# Recognition of a loop and helix on 7,8-dihydroneopterin aldolase

A phenylalanine on a glycine-rich loop marked this site on 7,8-dihydroneopterin aldolase from unclassified Bacteroidota. Nearby lay an asparagine, a proline and a helix bearing two isoleucines.

Target sequence: MGLIEIEDIEVFAYHGCTESEKIIGGNFIVDISYKYNSAKAEENDDITLAVNYQDITNIAREEMRQTSNLIEHVCKRIFDKIKLKYNKNISYLKVTISKKNPPVGGFVKNVKFTKEENI

Starting binder, a helical miniprotein of 71 residues: SPYSPEEIARLVREAVEAAEYAAAHSGDLEDLIYHLHQLDYVRDETDDEDQYYAASRAYLLALARFDEVLQ

Predicted starting complex, target first:
């Protein structure tokens, strides 16, 4: 089993419960980790034997362009779409959405939600 | 930090001024949104807690004016 980590996918998006959040927008980070049986891809240097991280990154970016009220909701959409496409190929999936500089008082750099599952 | 104290003071002042302008001129929000994004950029880039707090305070004050205009 090999682990792929896609870190720091930066997306400007409009997720939020308030009207002002949906107009102003903000910066979000998506992190994705998955495990798959990578032995054949490792041996043969053949992308068709791998679970392609470019496709997974594109799913995340596409879903982040669709506004949700909650980071939990957009996280679930990304997670479910990846799982539906790759459930026969991956054995572990983790998706984290970070909302940078959330509109709360004080020194809070981000708020995160993680969905994680052995498949 | 990539910011001088003078740059922070200017960015804070400009955001507050944009918020007051929007409130006085029936919701000219484009300039205010620009300045809110500049404060976000400060918060992303600074490792100085005092600069973060100044940008955060200005953001929240300007956001309160934004919310008033939307009502």
């Amino acid at each position: 089993m090999g682990l792929i980590e896609i870190e720091d996918i930066e997306v400007f998006a409009y997720h939020g419960c308030t009207e002002s959040e949906k107009i102003i927008g903000g910066n979000f980070i998506v992190d994705i980790s998955y495990k798959y049986n990578s032995a054949k891809a490792e041996e043969n240097d053949d992308i068709t034997l791998a679970v392609n991280y470019q496709d997974i990154t594109n799913i995340a970016r596409e879903e982040m362009r669709q506004t949700s009220n909650l980071i939990e909701h957009v996280c679930k959409r990304i997670f479910d779409k990846i799982k539906l496409k790759y459930n026969k190929n991956i054995s572990y999936l983790k998706v984290t959405i970070s909302k940078k500089n959330p509109p709360v008082g004080g020194f809070v750099k981000n708020v995160k939600f993680t969905k994680e599952e052995n498949i | 930090s990539p910011y001088s104290p003078e740059e922070i003071a200017r960015l804070v002042r400009e955001a507050v001024e944009a918020a007051e302008y929007a409130a006085a001129h029936s919701g000219d929000l484009e300039d205010l949104i620009y300045h809110l994004h500049q404060l976000d950029y400060v918060r992303d880039e600074t490792d100085d807690e005092d600069q973060y707090y100044a940008a955060s305070r200005a953001y929240l004050l300007a956001l309160a004016r934004f919310d008033e205009v939307l009502q």

Each mutant was made from the parent sequence, meaning the best design so far, and compared with it. All structures and binding changes were computational predictions, not experimental observations.

## Around target Asn101 and Phe107

The first mutant combined Asp44Gln and Tyr59Met. Asp44, on binder helix 2, had formed a salt bridge with target Lys100 and hydrogen bonds with Asn27 and Asn101, while Tyr59, on helix 3, had grazed target Ile24. The model suggested that the pair greatly hindered recognition. No reliable bound arrangement emerged. Losing the charge beside Lys100 may have mattered, but neither edit was tested alone.

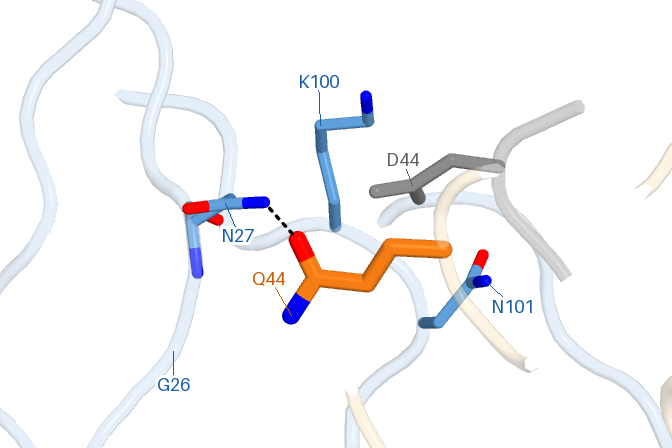
Asp44Gln beside target Asn27, Lys100 and Asn101, with the old side chain gray, the new one orange and target residues blue. In every panel, a dashed line is a polar contact in that particular model; a bond that most other predictions lack is treated as absent in the text.

Tyr52Met and Leu63Phe both altered helix 3. Tyr52 had rested against target Asn101, Phe107 and Lys109, hydrogen bonding to Asn101 and the Val108 backbone. Leu63 had brushed target Ser20, Ile24 and Pro103. Following these edits, the binder was predicted to bind more weakly. Met52 found no lasting partner, and binder Tyr53 replaced Glu49 against Phe107. Phe63 packed more fully and reached target Glu21, but this apparently could not offset losing the tyrosine's ring and hydroxyl.

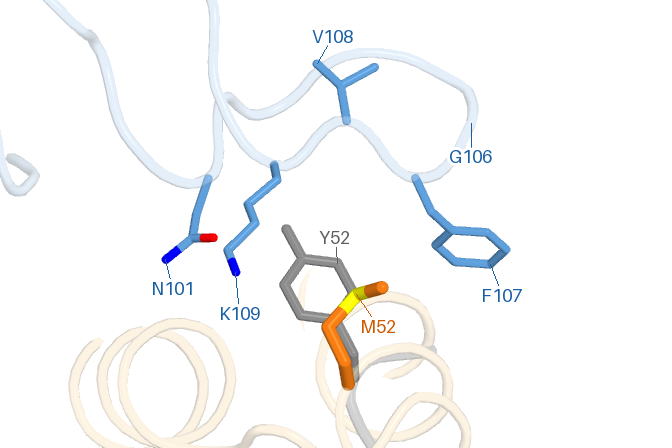
Tyr52Met beside target Asn101, Phe107, Val108 and Lys109.

Tyr52Met was next paired with Arg43Asp, which replaced a helix 2 side chain that had lain against target Asn101. When evaluated, the combination hurt predicted binding severely. The model could not settle on a complex. Since the previous Met52 mutant had still docked, the short, charged aspartate may have added a penalty of its own.

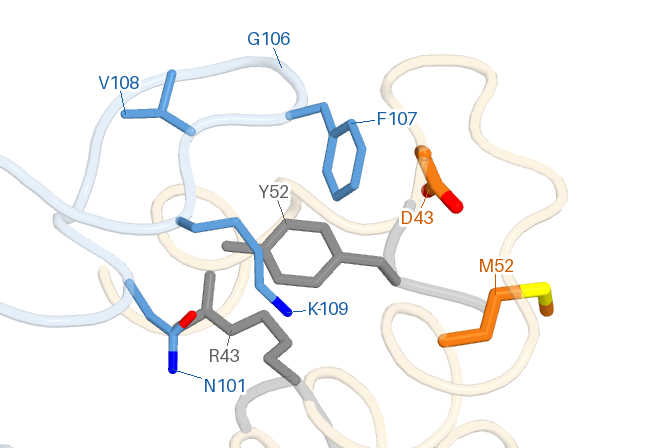
Tyr52Met and Arg43Asp, overlaid on the parent's pose, near target Asn101 and Phe107.

Tyr21Glu changed a helix 1 residue with no persistent target contact, and the accompanying Ser56Asn changed a helix 3 residue that had skimmed target Gly106. The predicted binding outlook was negative. Glu21 likewise lacked a partner and Asn56 still only skimmed Gly106, so the contacts did not explain the decline.

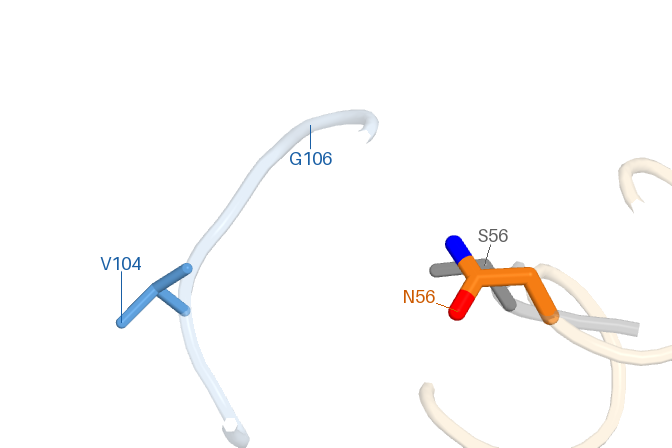
Ser56Asn near target Val104 and Gly106.

## The target helix at Glu19 and Ile23

Leu70Lys altered the end of binder helix 3, where leucine had nestled against target Glu19, Ser20 and Ile23. The edit was expected to make a much looser binder than the parent sequence. Lys70 formed a salt bridge with Glu19 but left Ser20 and Ile23, and binder Asp67 lost its hydrogen bond to Ser20. An ion pair competing with water was probably a poor exchange for nonpolar packing.

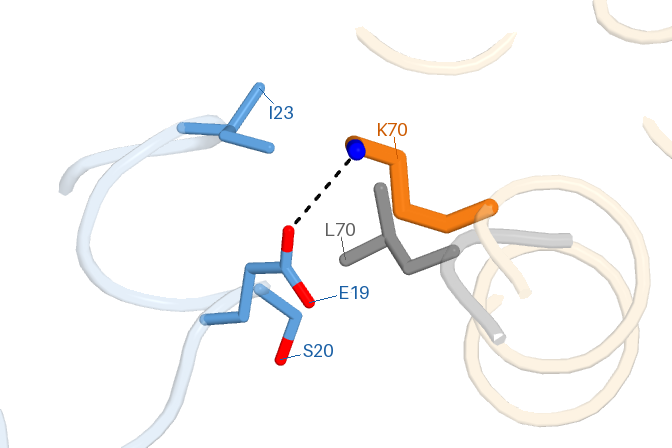
Leu70Lys beside target Glu19, Ser20 and Ile23.

Leu70Trp replaced the same leucine, together with Thr46Met at a binder loop position that had lightly touched target Lys109. The model suggested that these edits strongly hindered recognition. Trp70 kept Glu19 and Ile23 and hydrogen bonded to the former, but both it and binder Asp67 lost hold of Ser20. A backbone hydrogen bond between Met46 and Lys109, and new packing of binder Tyr53 against target Gly106, did not compensate. The indole may have been too bulky for this spot.

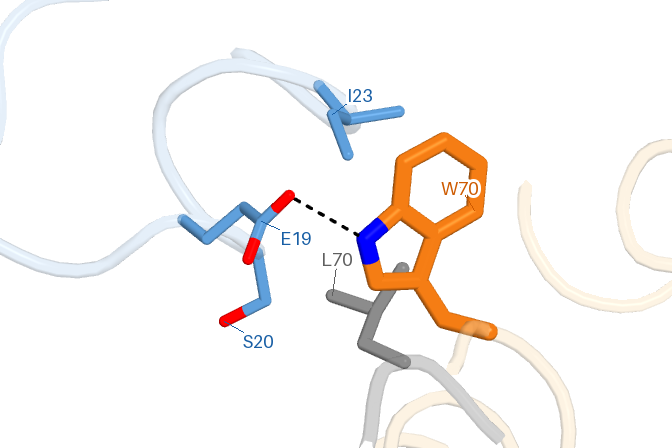
Leu70Trp beside target Glu19, Ser20 and Ile23.

## Along binder helix 3

Tyr53Arg and Leu60Trp came together. Tyr53 had made no steady target contact, whereas Leu60 had leaned on target Pro103. Following these edits, the binder was predicted to bind more strongly, and this mutant became the parent sequence. Trp60 covered Pro103 and Gly105 and hydrogen bonded to the Gly106 backbone. Binder Arg53, Ser56 and Arg57 gathered around target Phe107, while binder Glu49 left that ring for a salt bridge with target Lys109, and Tyr52 lost its hydrogen bond to target Asn101. Arginine's flat, cationic end suits aromatic faces, and broader coverage of the loop plausibly helped, although the credit could not be divided.

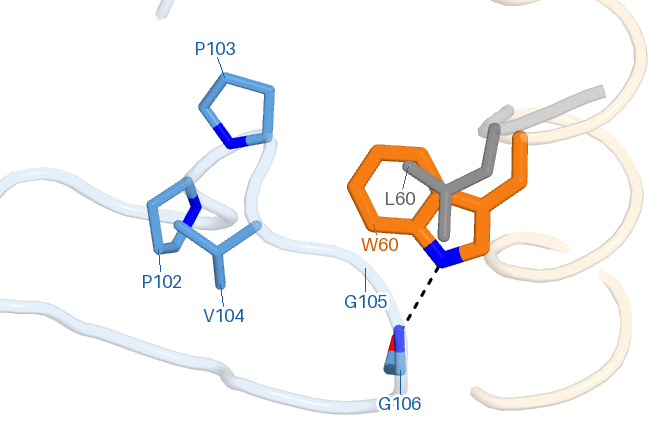
Leu60Trp beside target Pro103, Gly105 and Gly106.

Asp67Asn and Leu70His changed the residue hydrogen bonded to target Ser20 and the leucine packed beside it. On evaluation, the pair hurt modelled binding badly. Asn67 scarcely reached Ser20, while His70 touched target Glu19 and Ile23 and hydrogen bonded to Glu19. Again, a polar link to that glutamate seemed unable to replace the original fit.

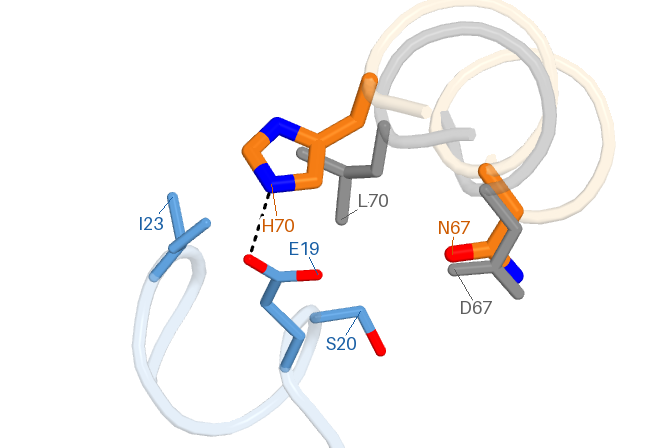
Leu70His and Asp67Asn beside target Glu19, Ser20 and Ile23.

## Between target Lys100 and Lys109

Asp44Ser was combined with Tyr52Trp. In the parent sequence, Asp44 had engaged target Asn27, Lys100 and Asn101, and Tyr52 had lain against target Phe107 and Lys109. The computed outlook for binding was strongly negative. Ser44 kept only the Asn101 hydrogen bond. Trp52 preserved the packing, but binder Glu49 lost its salt bridge to Lys109. Either the thinner polar network or the larger ring could have been responsible.

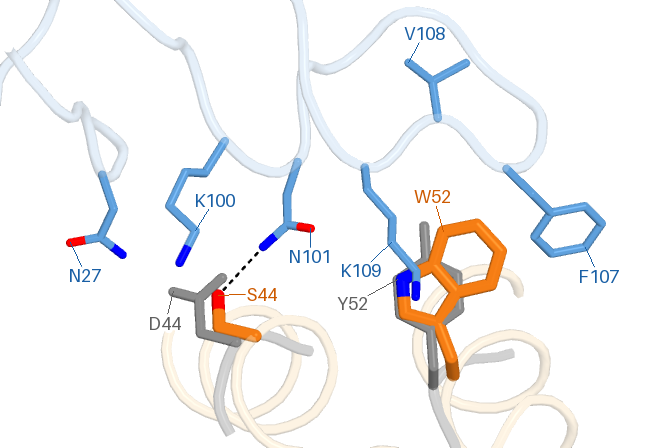
Tyr52Trp and Asp44Ser near target Asn27, Lys100, Asn101, Phe107 and Lys109.

Arg43Ser, made alone, shortened the side chain resting on target Asn101. It was predicted to give a far looser binder. No dependable pose was found, which suggested that the position needed either arginine's charge or its long aliphatic stem.

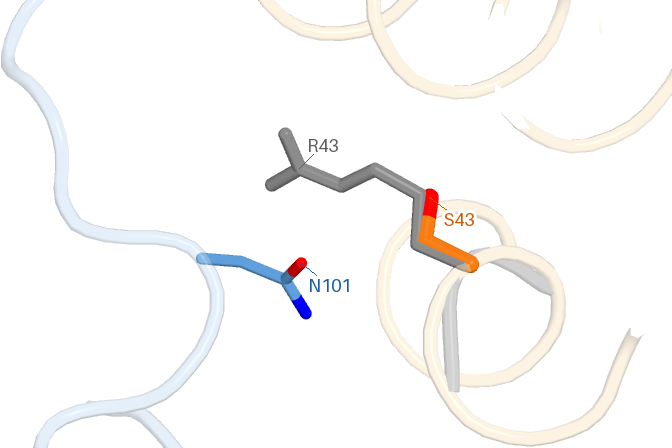
Arg43Ser, overlaid on the parent's pose, beside target Asn101.

Arg43Met offered the same asparagine a long, uncharged neighbor. The model suggested that this enhanced recognition, and the edit was carried forward. Met43 kept the Asn101 packing. Backbone hydrogen bonds appeared from binder Met43 and Thr46 to target Lys109, and from binder Asp40 to Asn101. Binder Glu49 returned from Lys109 to target Phe107, Ser56 left that ring, and Asp44 lost its bond to target Asn27. Considered alongside aspartate and serine, methionine implied that nonpolar reach mattered here and positive charge was dispensable.

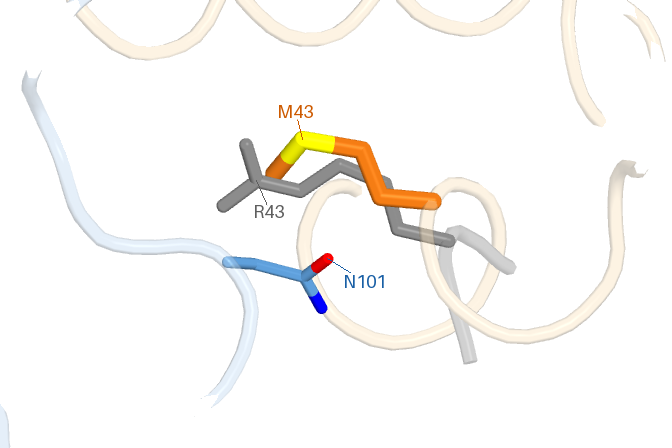
Arg43Met beside target Asn101.

Asp44Thr came with Trp60Leu, which restored the starting leucine. Asp44 had retained its salt bridge to target Lys100 and hydrogen bond to Asn101, while Trp60 by then lay on target Pro103 and Val104. With these edits the binder was expected to bind more strongly, and both entered the parent sequence. Thr44 kept the Asn101 bond, Leu60 kept Pro103, and binder Asp40 gained hydrogen bonds to target Asn27 and Asn101. Asp40 thus appeared to take over part of Asp44's role. Neither the salt bridge nor the tryptophan was essential in this background.

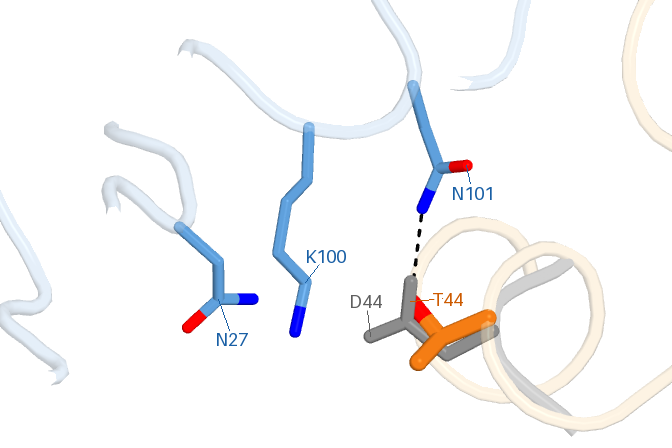
Asp44Thr beside target Asn27, Lys100 and Asn101.

Tyr52Phe removed only a hydroxyl. In this parent sequence, the tyrosine had contacted target Asn101 and the stretch from Gly106 to Lys109, hydrogen bonding to Asn101 and the Val108 backbone. When evaluated, the edit hurt predicted binding. Phe52 stayed against Phe107, Val108 and Lys109 but lost the hydrogen bonds and the remaining packing. The hydroxyl probably anchored the ring across the loop.

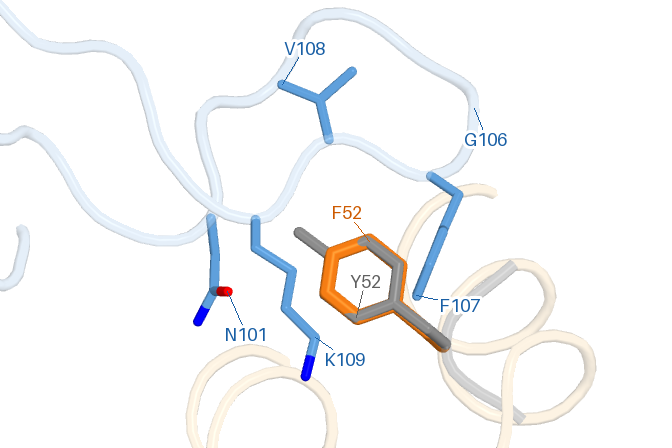
Tyr52Phe beside target Asn101 and Gly106 through Lys109.

## Around target Ser20 and Ile24

Phe66Leu and Leu70Phe swapped side chains near the end of helix 3. Phe66 had spanned target Ser20, Ile23 and Ile24, and Leu70 had met target Glu19 and Ile23. The swap was predicted to make a much looser binder. Leu66 fell short of Ile23, Phe70 found no additional partners, and binder Thr46 lost its backbone bond to target Lys109. New packing by binder Leu29 and Leu63 did not make up the difference, suggesting that the ring's placement mattered more than overall hydrophobicity.

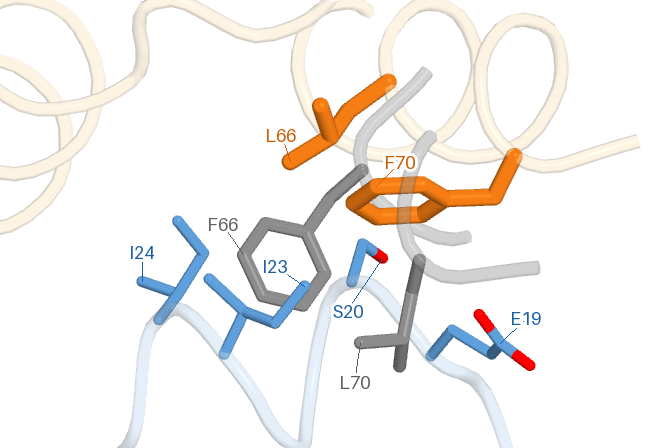
Leu70Phe and Phe66Leu near target Glu19, Ser20, Ile23 and Ile24, with the parent overlaid on the mutant's pose.

Tyr59Phe and Phe66His altered a ring that by then rested on target Pro103 and the ring covering the target's isoleucines. The model suggested that they severely hindered recognition. It could not place the binder with any certainty. A polar imidazole probably suited the isoleucines poorly, though loss of the Tyr59 hydroxyl may also have contributed.

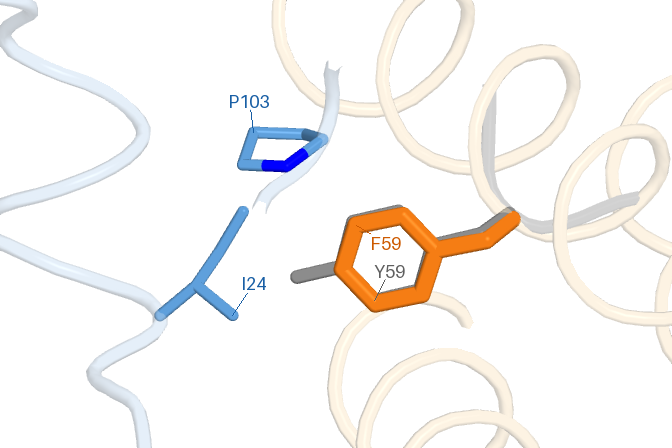
Tyr59Phe, overlaid on the parent's pose, near target Ile24 and Pro103.

Leu63Gln and Phe66Thr replaced the leucine that had brushed target Ser20, Ile24 and Pro103, along with the same phenylalanine. Following these edits, modelled binding was far weaker. Binder Gln63 and Asp67 made new hydrogen bonds to Ser20, but Thr66 reached neither isoleucine, and Thr46 lost its backbone bond to target Lys109. The added polar contacts apparently could not repay the lost hydrophobic cover.

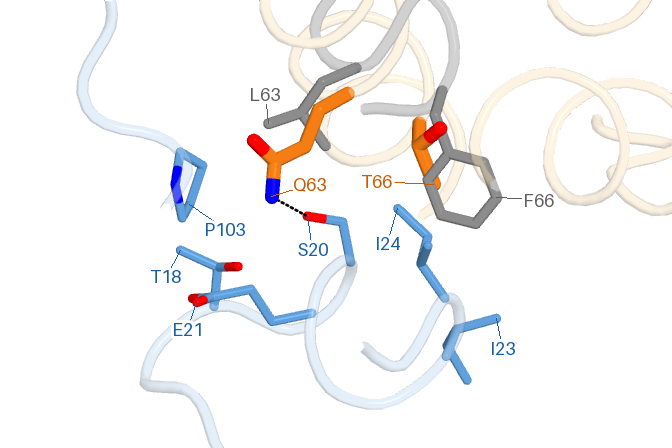
Phe66Thr and Leu63Gln near target Ser20, Ile23, Ile24 and Pro103.

## The interface as a whole

The best design was the Asp44Thr and Trp60Leu mutant, which differed from the start by Arg43Met, Asp44Thr and Tyr53Arg. It was predicted to bind far better than the starting binder, through a well-defined interface.

Final sequence: SPYSPEEIARLVREAVEAAEYAAAHSGDLEDLIYHLHQLDYVMTETDDEDQYRAASRAYLLALARFDEVLQ

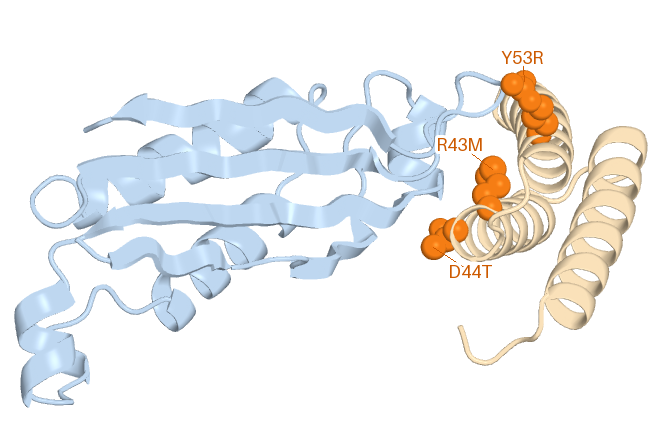
The final complex, with the target pale blue, the binder pale orange and side chains that differ from the start shown as orange spheres.

Around target Asn101, the predictions favored a long, uncharged side chain at binder position 43, hydrogen bonding from Asp40 and Thr44, and a tyrosine at 52 with its hydroxyl intact. Further along the loop, the preferred design set Glu49 and Arg53 against target Phe107, and Tyr59 and Leu60 against target Pro103, although their separate contributions were not established.

At the target helix, the predictions favored phenylalanine at binder position 66 over Ile23 and Ile24, leucine at 70, and Asp67 bonded to Ser20. Binder Leu36 and His37, never edited, added contacts with target Ile24 and Phe12. The predictions disfavored short polar residues at 43, replacement of Tyr52, smaller or more polar residues at 66, and charged or aromatic residues at 70, even where a substitute gained a hydrogen bond or salt bridge.